The target is a DUF86 domain-containing protein from Weissella confusa, possibly shown here as a single domain: MGEKLTNRPALSLILQYIDEANRTGEEARNDFAVFVQTATYYNSISMNIMTIGELVAQLSTNLKNLYTDIPWKQIIGMRNYFAHGYRVMTPADIWETYKSDLPALATVVNRILEETDAELLDAIADGRTHA
The starting binder is an antibody Fv, a heavy-chain and a light-chain variable domain: VH: EVQLVQSGAEVKKPGASVKVSCKASGYTFTLYYIYWVRQAPGQGLEWIGEILAQYGITNFNEKFKSRATLTVDTSTSTAYLELSSLRSEDTAVYYCARGSKGSYWGQGTLVTVSS VL: DIQMTQSPSSLSASVGDRVTITCKASQNIDDSVAWFQQKPGKAPKGLIRSASILESGVPSRFSGSGSGTDFTLTISSLQPEDFATYYCQQHDYWPRTFGQGTKVEIK

Here is the predicted structure of the unmutated complex.
């Protein structure tokens, strides 16, 4: 897929990967002990987290500037835990992100999709998507 | 027509707790963060933390994390800050606020901690 | 935590003056700076978000600029109602952090 994403499909994909993380968490019965002992579960959610961070990085500056109640730079940084060895992300760290950060992001993304003008939702990211 | 209306001033002794309320109206309460900021007399603004009313998800300034509790009651569209183990340096005006698509602030609640 | 350093701490100015207040972040925060105005006994009022975007109802004499670590609030022609304390805030990271404030006083 060489075509640039606009904000709407990027936001929809963010929700899709959050839903995938939720399904993994449900398979673990949302039980912390099951989760941290099961590499299949925390590795799957880790990939979701990294991919969500990449999608958030693609969202346009104008969109992010409208929705300042999300710390976008901190959210983008989620992908760096795995790509750069920035710090070791334990299964417990992954669990906390899944239980807290992902539901919060989903709430805000759904709000963006409902409230934001179609022109901004259909805008191409600031020229850095799929560069 | 977004409004945030806070509870009245409080006078407390060191070691006590205080709970400040912030009643929201004019928007869908569950979809937004409410954040709390304080200002000691003659001092600047200090961010305490925030709560997303849906799910009760919180983020704290580490300075306050051990003593501050943020809660919501979605049935009354009201957010609460509770601060425990009060000290004289906690004397301040406490504000609630909502950002995103505007900037909206409560009127402030003076909390005085004196022995 | 991101440290936000404002300068000056205070300034004296006359009606009609051009006023410039600066804010420096301890690390790159792109354009994620808000500016607030506060009058004595009142809650802060949002002026600018995302470094340069005026909030609704804010007079055009207010402007913001900067990116990365260095940010500026400018009042092009100071009015009597502009004597207040001004704060910058970064909104790119938790915890949100404010500058220490700049008091603009009548000369």
């Amino acid at each position: 897929m060489g075509e640039k994403l606009t904000n709407r499909p990027a936001l929809s994909l963010i929700l899709q990967y959050i839903d995938e993380a939720n399904r993994t968490g449900e398979e673990a019965r949302n039980d912390f002990a099951v989760f941290v002992q099961t590499a299949t579960y925390y590795n799957s959610i880790s990939m979701n987290i990294m991919t969500i961070g990449e999608l958030v990085a693609q969202l346009s500056t104008n969109l992010k500037n409208l929705y300042t109640d999300i710390p976008w730079k901190q959210i983008i940084g989620m992908r760096n835990y795995f790509a750069h060895g920035y710090r070791v992300m334990t299964p417990a760290d992954i669990w906390e992100t899944y239980k807290s950060d992902l539901p919060a992001l989903a709430t805000v993304v759904n709000r963006i999709l409902e409230e934001t003008d179609a022109e901004l939702l259909d805008a191409i990211a600031d020229g850095r998507t799929h560069a | 027509e977004v409004q945030l209306v806070q509870s009245g001033a409080e006078v407390k002794k060191p070691g006590a707790s205080v709970k400040v309320s912030c009643k929201a109206s004019g928007y869908t309460f569950t979809l937004y963060y409410i954040y709390w900021v304080r200002q000691a007399p003659g001092q600047g603004l200090e961010w305490i933390g925030e709560i997303l009313a849906q799910y009760g998800i919180t983020n704290f300034n580490e300075k306050f994390k051990s003593r501050a509790t943020l809660t919501v009651d979605t049935s009354t569209s009201t957010a609460y800050l509770e601060l425990s183990s009060l000290r004289s340096e906690d004397t301040a005006v406490y504000y609630c606020a909502r950002g995103s698509k505007g900037s909206y602030w409560g009127q402030g609640t003076l909390v005085t901690v004196s022995s | 935590d991101i440290q936000m350093t404002q300068s000056p701490s205070s300034l004296s100015a006359s009606v009609g003056d051009r006023v410039t207040i600066t804010c420096k972040a301890s690390q790159n925060i792109d354009d994620s700076v808000a500016w607030f105005q506060q009058k004595p006994g009142k809650a802060p009022k949002g002026l600018i978000r995302s470094a340069s975007i005026l909030e609704s109802g804010v007079p055009s004499r207010f402007s913001g600029s900067g990116s990365g670590t260095d940010f500026t609030l400018t009042i092009s022609s100071l009015q009597p109602e502009d004597f207040a304390t001004y704060y910058c805030q970064q909104h790119d990271y938790w915890p949100r952090t404010f500058g220490q404030g700049t008091k603009v006083e009548i000369k």

Residues are numbered sequentially along each chain, not by an antibody scheme. Structures and effects on binding alike are computed, resting on how a structure prediction model scored each interface; nothing here is measured.

The site on the target combines helical segments with the loop Thr68 to Pro71. It is a mixed surface: small or greasy patches at Pro71, Pro103 and Ala104, positive charge at Lys73 and Arg111, negative charge at Asp69, Glu114 and Glu115. In the starting model, the heavy chain covers the stretch from Ala104 to Glu115 and reaches Asp69, while the light chain sits over Asn65, Thr68, Pro71 and Lys73.

The first step combines heavy-chain Leu52Ile + heavy-chain Ile57Val + light-chain Arg96Trp. Binding with this trio is predicted to worsen by a wide margin, so the baseline stays as it is. Leu52 and Ile57, both in CDR-H2, rest against the target's Ala104, and Leu52 also touches Thr107. Arg96, in CDR-L3, hydrogen-bonds to the backbone of the target's Asp69. The model cannot place any of the three new side chains reliably, so the contacts do not say which one is at fault.

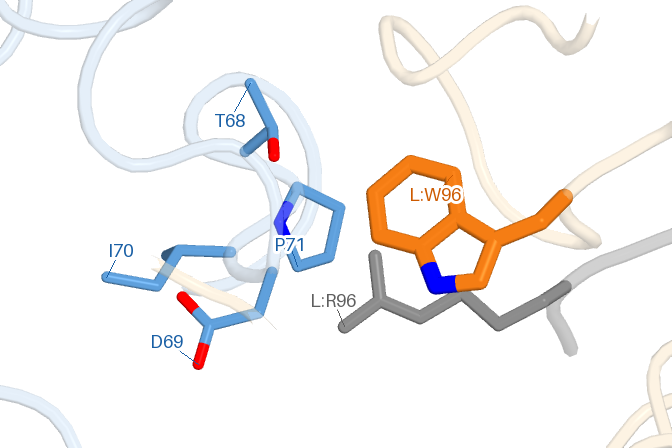
Light-chain Arg96Trp near the target's Thr68, Asp69, Ile70 and Pro71, with the old side chain in gray, the new one in orange and the target in blue. Dashes in these pictures mark polar contacts in a single prediction; the text counts only contacts that most of the models share.

The next step pairs heavy-chain Ile57Val + heavy-chain Gly99Arg. Binding to the target after this pair is predicted to be unchanged, tentatively, and the baseline is kept. Val57 loses the packing on Ala104 and makes only slight contact with the target's Ser100. In CDR-H3, Gly99 had no steady partner, whereas Arg99 hydrogen-bonds to the target's Thr68. Nearby, heavy-chain Ser100 loses its hydrogen bond to the target's Arg111. A plausible reading is that the gain and the losses roughly cancel.

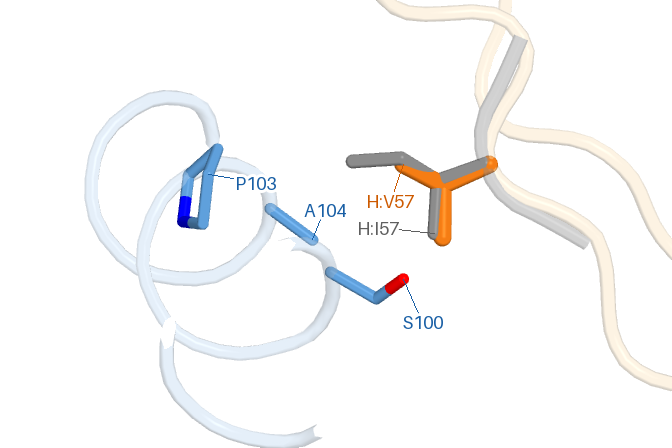
Heavy-chain Ile57Val beside the target's Ser100, Pro103 and Ala104.

Then come heavy-chain Tyr33Lys + heavy-chain Glu50Lys + heavy-chain Ser100Tyr. Relative to the baseline, this set is likely to be strongly detrimental to binding, by prediction, and it is dropped. Tyr33 (CDR-H1) packs against the target's Asp69, Glu50 (CDR-H2) only grazes it, and Ser100 (CDR-H3) touches it while hydrogen-bonding to Arg111. None of the replacements settles into a trustworthy position. One possible reason is size: Tyr is far bulkier than Ser and may crowd the loop at position 100.

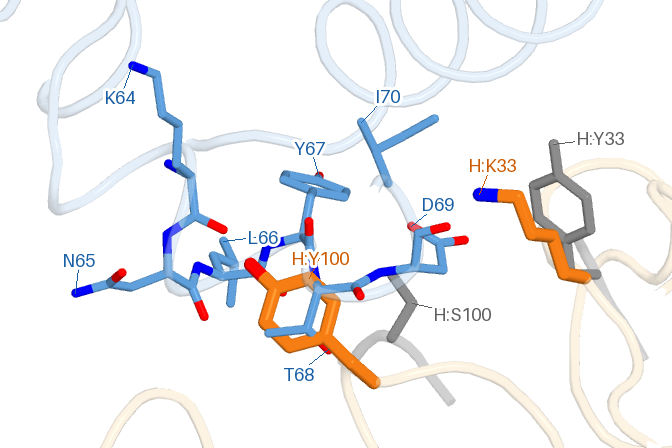
Heavy-chain Ser100Tyr and Tyr33Lys, laid onto the earlier design's pose, with the target's Lys64 to Ile70.

Heavy-chain Tyr32Trp + light-chain Arg49Lys follows. Binding with this pair is predicted to worsen, and the baseline holds. Tyr32, in CDR-H1, packs on the target's Arg111 and hydrogen-bonds to Glu115. Arg49, a light-chain framework residue, hydrogen-bonds to the backbone of Asn65 and packs on Thr68. Neither new side chain is placed with confidence. The larger Trp may not fit where Tyr does, though the pair leaves the blame undivided.

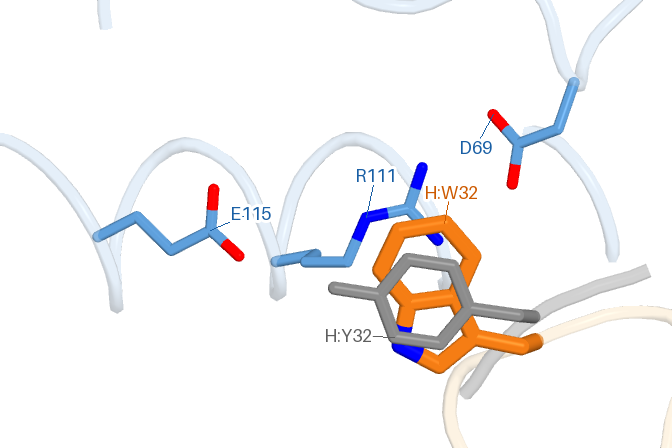
Heavy-chain Tyr32Trp near the target's Asp69, Arg111 and Glu115.

Heavy-chain Tyr55Phe + heavy-chain Ser100Ile is tried next. Binding to the target after these replacements is predicted to be much reduced, and they are not carried forward. Tyr55, in CDR-H2, packs on the target's Pro103; Ser100 has the contacts with Asp69 and Arg111 already described. Both new side chains lack a reliable placement. Ile cannot make the hydrogen bond that Ser offers Arg111, which may contribute.

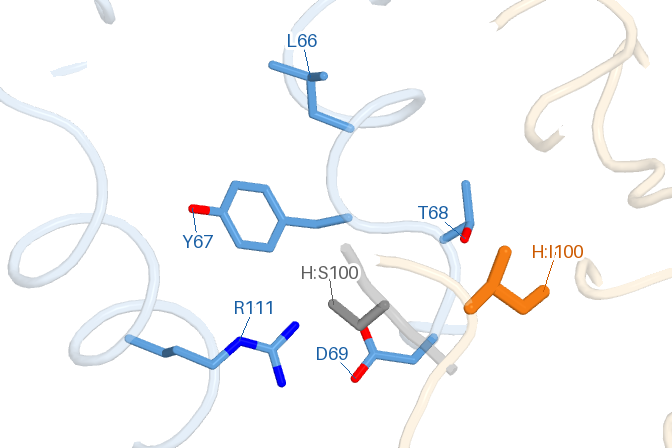
Heavy-chain Ser100Ile with the target's Leu66, Tyr67, Thr68, Asp69 and Arg111.

The following step is heavy-chain Ile57Val + heavy-chain Gly99Arg + light-chain Arg96Trp. This trio is likely, by prediction, to be beneficial for binding the target relative to the baseline, and it becomes the new baseline. Val57 now packs on the target's Ser100 and Ala104, and Arg99 on Thr68 and Asp69. Light-chain Asp92 gains a salt bridge with Lys73, while heavy-chain Lys101 loses one with Glu115. The first two replacements alone made no clear difference, so adding Trp96 is what separates the two results. Yet Trp96 has no steady contact of its own here, so any benefit may be indirect.

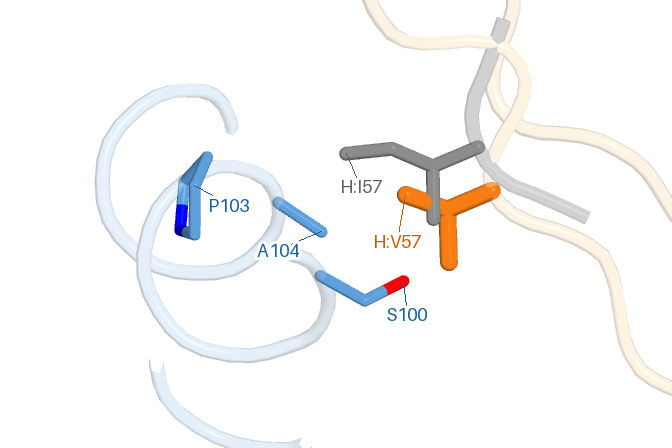
Heavy-chain Ile57Val beside the target's Ser100, Pro103 and Ala104, in the three-replacement design.

From this baseline, the next step makes heavy-chain Tyr33Lys + heavy-chain Val57His + heavy-chain Arg99Pro. Binding with this set is expected to worsen by a large margin, and the baseline stays. Tyr33 was only lightly touching the target's Asp69 and Ala104, but Val57 and Arg99 both had real packing. All three new side chains are poorly defined. Pro99 has no positive charge to set near Asp69, one likely cost among several.

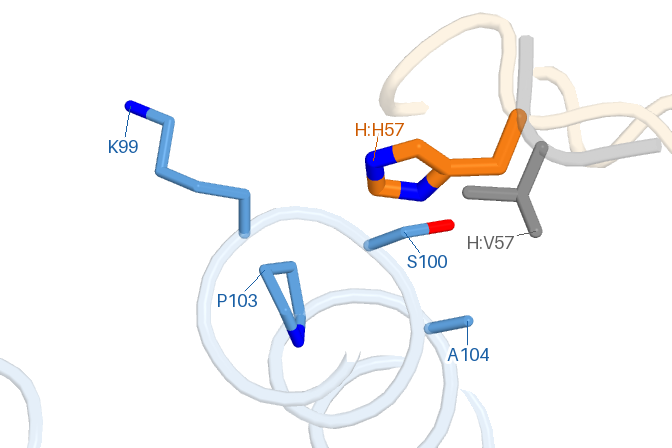
Heavy-chain Val57His near the target's Lys99, Ser100, Pro103 and Ala104.

Heavy-chain Tyr55Leu + heavy-chain Ser100Glu comes next. Binding to the target after this pair is predicted to be reduced, and it is set aside. Leu55 still packs on the target's Pro103. Glu100 makes hydrogen bonds to the backbone of Thr68 and Asp69, but its negative charge lies close to that of Asp69. This repulsion probably hurts, and the contacts of heavy-chain Val57 with Ala104 and Arg99 with Asp69 disappear too.

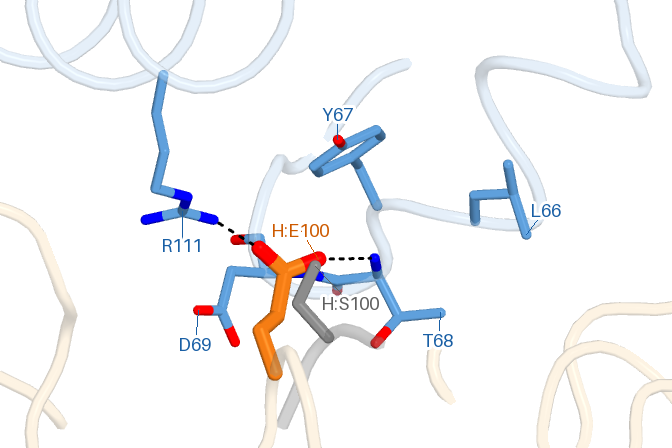
Heavy-chain Ser100Glu with the target's Leu66, Tyr67, Thr68, Asp69 and Arg111.

The next pair is heavy-chain Lys101Ser + light-chain Trp94Arg. It is likely, by prediction, to be beneficial for binding the target relative to the baseline, and both replacements are carried forward. Lys101, in CDR-H3, packed on the target's Leu66 and Tyr67 and hydrogen-bonded to the backbone of Glu115; Ser101 only brushes them. In CDR-L3, Arg94 keeps the packing on Pro71 but loses that on Gln74. On paper contacts are lost, so they do not explain the gain.

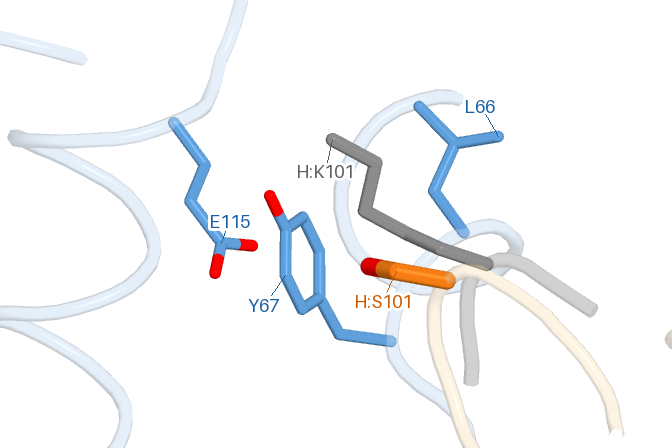
Heavy-chain Lys101Ser near the target's Leu66, Tyr67 and Glu115.

Two CDR-H1 replacements follow, heavy-chain Leu31Lys + heavy-chain Tyr33Phe. Binding with this pair is predicted to improve, and it becomes the baseline. Leu31 packed on the target's Arg111 and hydrogen-bonded to it through its own backbone. Lys31 keeps the packing and adds a salt bridge with Glu114. Phe33 shifts from Asp69 to Ala104. The new pairing of opposite charges is a reasonable explanation, though Phe33 may share the credit.

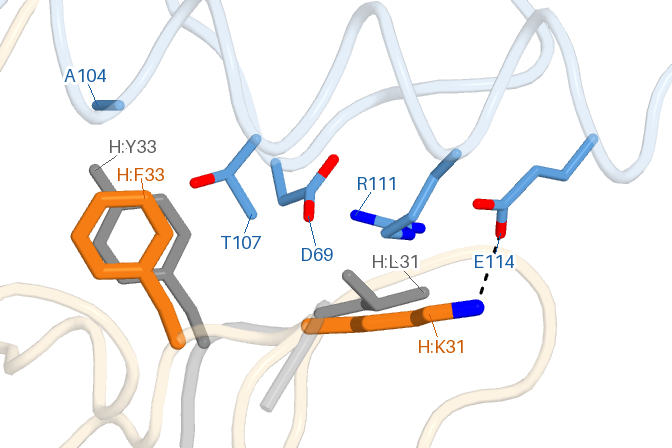
Heavy-chain Leu31Lys and Tyr33Phe with the target's Asp69, Ala104, Thr107, Arg111 and Glu114.

Heavy-chain Tyr35Asn + heavy-chain Gln54Leu is next. Binding to the target after this pair is predicted to be much reduced, and the baseline is unchanged. Tyr35, in CDR-H1, hydrogen-bonds to the backbone of the target's Asp69; Asn35 finds no steady partner. Gln54, in CDR-H2, hydrogen-bonds to Thr107, whereas Leu54 hardly meets it. Losing two polar contacts at once probably matters.

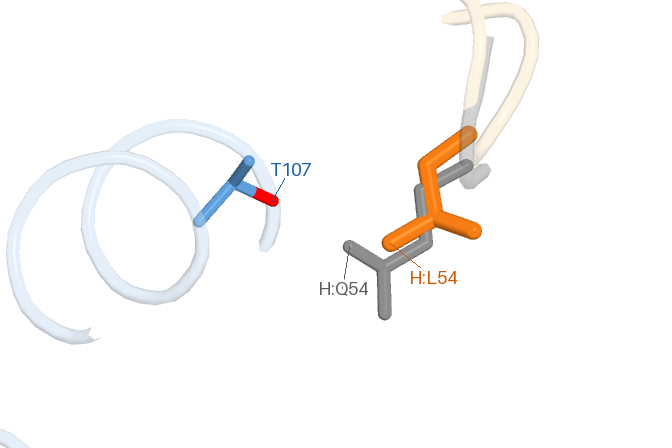
Heavy-chain Gln54Leu beside the target's Thr107.

Then heavy-chain Lys31Leu + heavy-chain Tyr35Leu + heavy-chain Tyr55Glu. This set is likely, by prediction, to be detrimental to binding the target relative to the baseline, and is not kept. Leu31 restores the backbone hydrogen bond to Arg111 but gives up the salt bridge with Glu114. Leu35 loses the link to Asp69, while Glu55 still packs on Pro103. The missing polar contacts at 31 and 35 are the likeliest cause, though their shares cannot be separated.

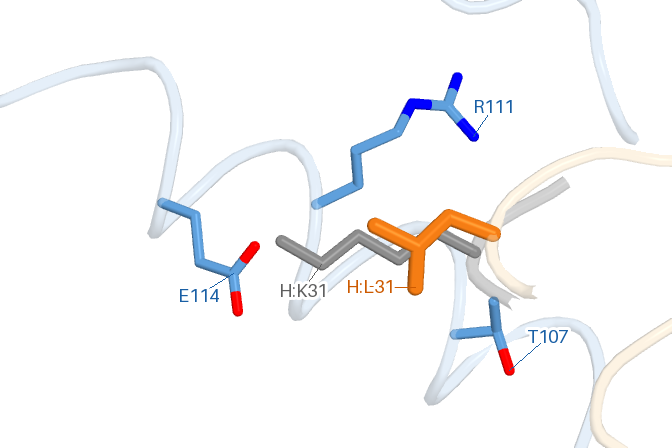
Heavy-chain Lys31Leu near the target's Thr107, Arg111 and Glu114.

Heavy-chain Tyr55Ser + light-chain Ser50Pro + light-chain Tyr93Leu follows. Binding with this trio is predicted to worsen by a wide margin, and the baseline stands. Tyr55 packs on the target's Pro103, Tyr93 (CDR-L3) on Lys73 and Gln74, and Ser50 (CDR-L2) hydrogen-bonds to the backbone of Asn65. None of the new side chains has a dependable position. Pro50 has no hydroxyl to replace that hydrogen bond, a likely part of the loss.

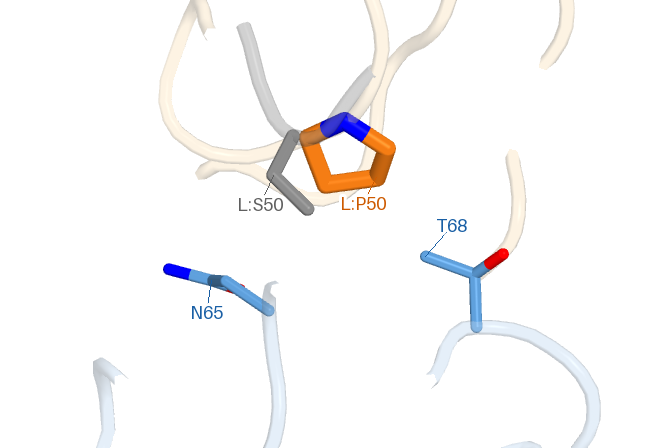
Light-chain Ser50Pro near the target's Asn65 and Thr68.

The last step is heavy-chain Gln54Glu + light-chain Asp31Asn. Binding to the target after this pair is predicted to be unchanged, tentatively, so the baseline is retained. Glu54 keeps the hydrogen bond to the target's Thr107, and Asn31, in CDR-L1, gains one to Asn65. Heavy-chain Lys31, however, loses its salt bridge with Glu114, which may offset that gain.

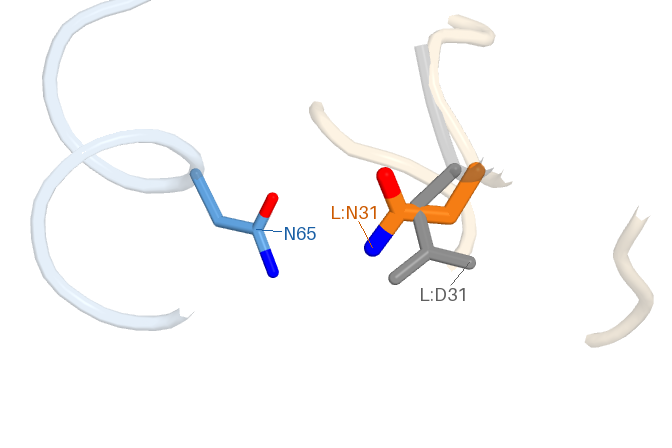
Light-chain Asp31Asn beside the target's Asn65.

The best design is therefore the one reached with Leu31Lys + Tyr33Phe, predicted to bind far better than the start, with moderate confidence in its interface: VH: EVQLVQSGAEVKKPGASVKVSCKASGYTFTKYFIYWVRQAPGQGLEWIGEILAQYGVTNFNEKFKSRATLTVDTSTSTAYLELSSLRSEDTAVYYCARRSSGSYWGQGTLVTVSS VL: DIQMTQSPSSLSASVGDRVTITCKASQNIDDSVAWFQQKPGKAPKGLIRSASILESGVPSRFSGSGSGTDFTLTISSLQPEDFATYYCQQHDYRPWTFGQGTKVEIK

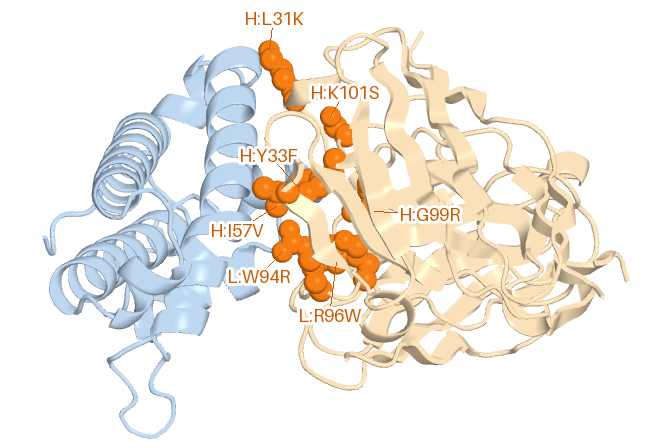
The whole final complex, target in pale blue and binder in pale orange, with side chains that differ from the start as orange spheres.

What the predictions favor is a binder that matches this mixed surface piece by piece. In the heavy chain, that means Lys31 facing Glu114, Tyr32 on Arg111 and Glu115, an aromatic residue at 33, Tyr35 reaching the backbone of Asp69, and a polar side chain at 54 for Thr107. Leu52 and Val57 suit the small patch around Ser100 to Ala104, and Tyr55 covers Pro103; all four alternatives at 55 sat in losing sets, even where the packing survived. In the light chain, Arg49 and Ser50 hold the Asn65 to Thr68 stretch, Asp30 and Asp92 answer Lys73, Tyr93 packs beside them, and Arg94 and Trp96 lie on Pro71. Trp96 has the clearest individual support. Things to avoid, with less certainty because the replacements came in groups, are Lys at heavy-chain 33, anything larger than Ser at heavy-chain 100, added negative charge near Asp69, and greasy side chains where Tyr35 and Gln54 make polar contacts.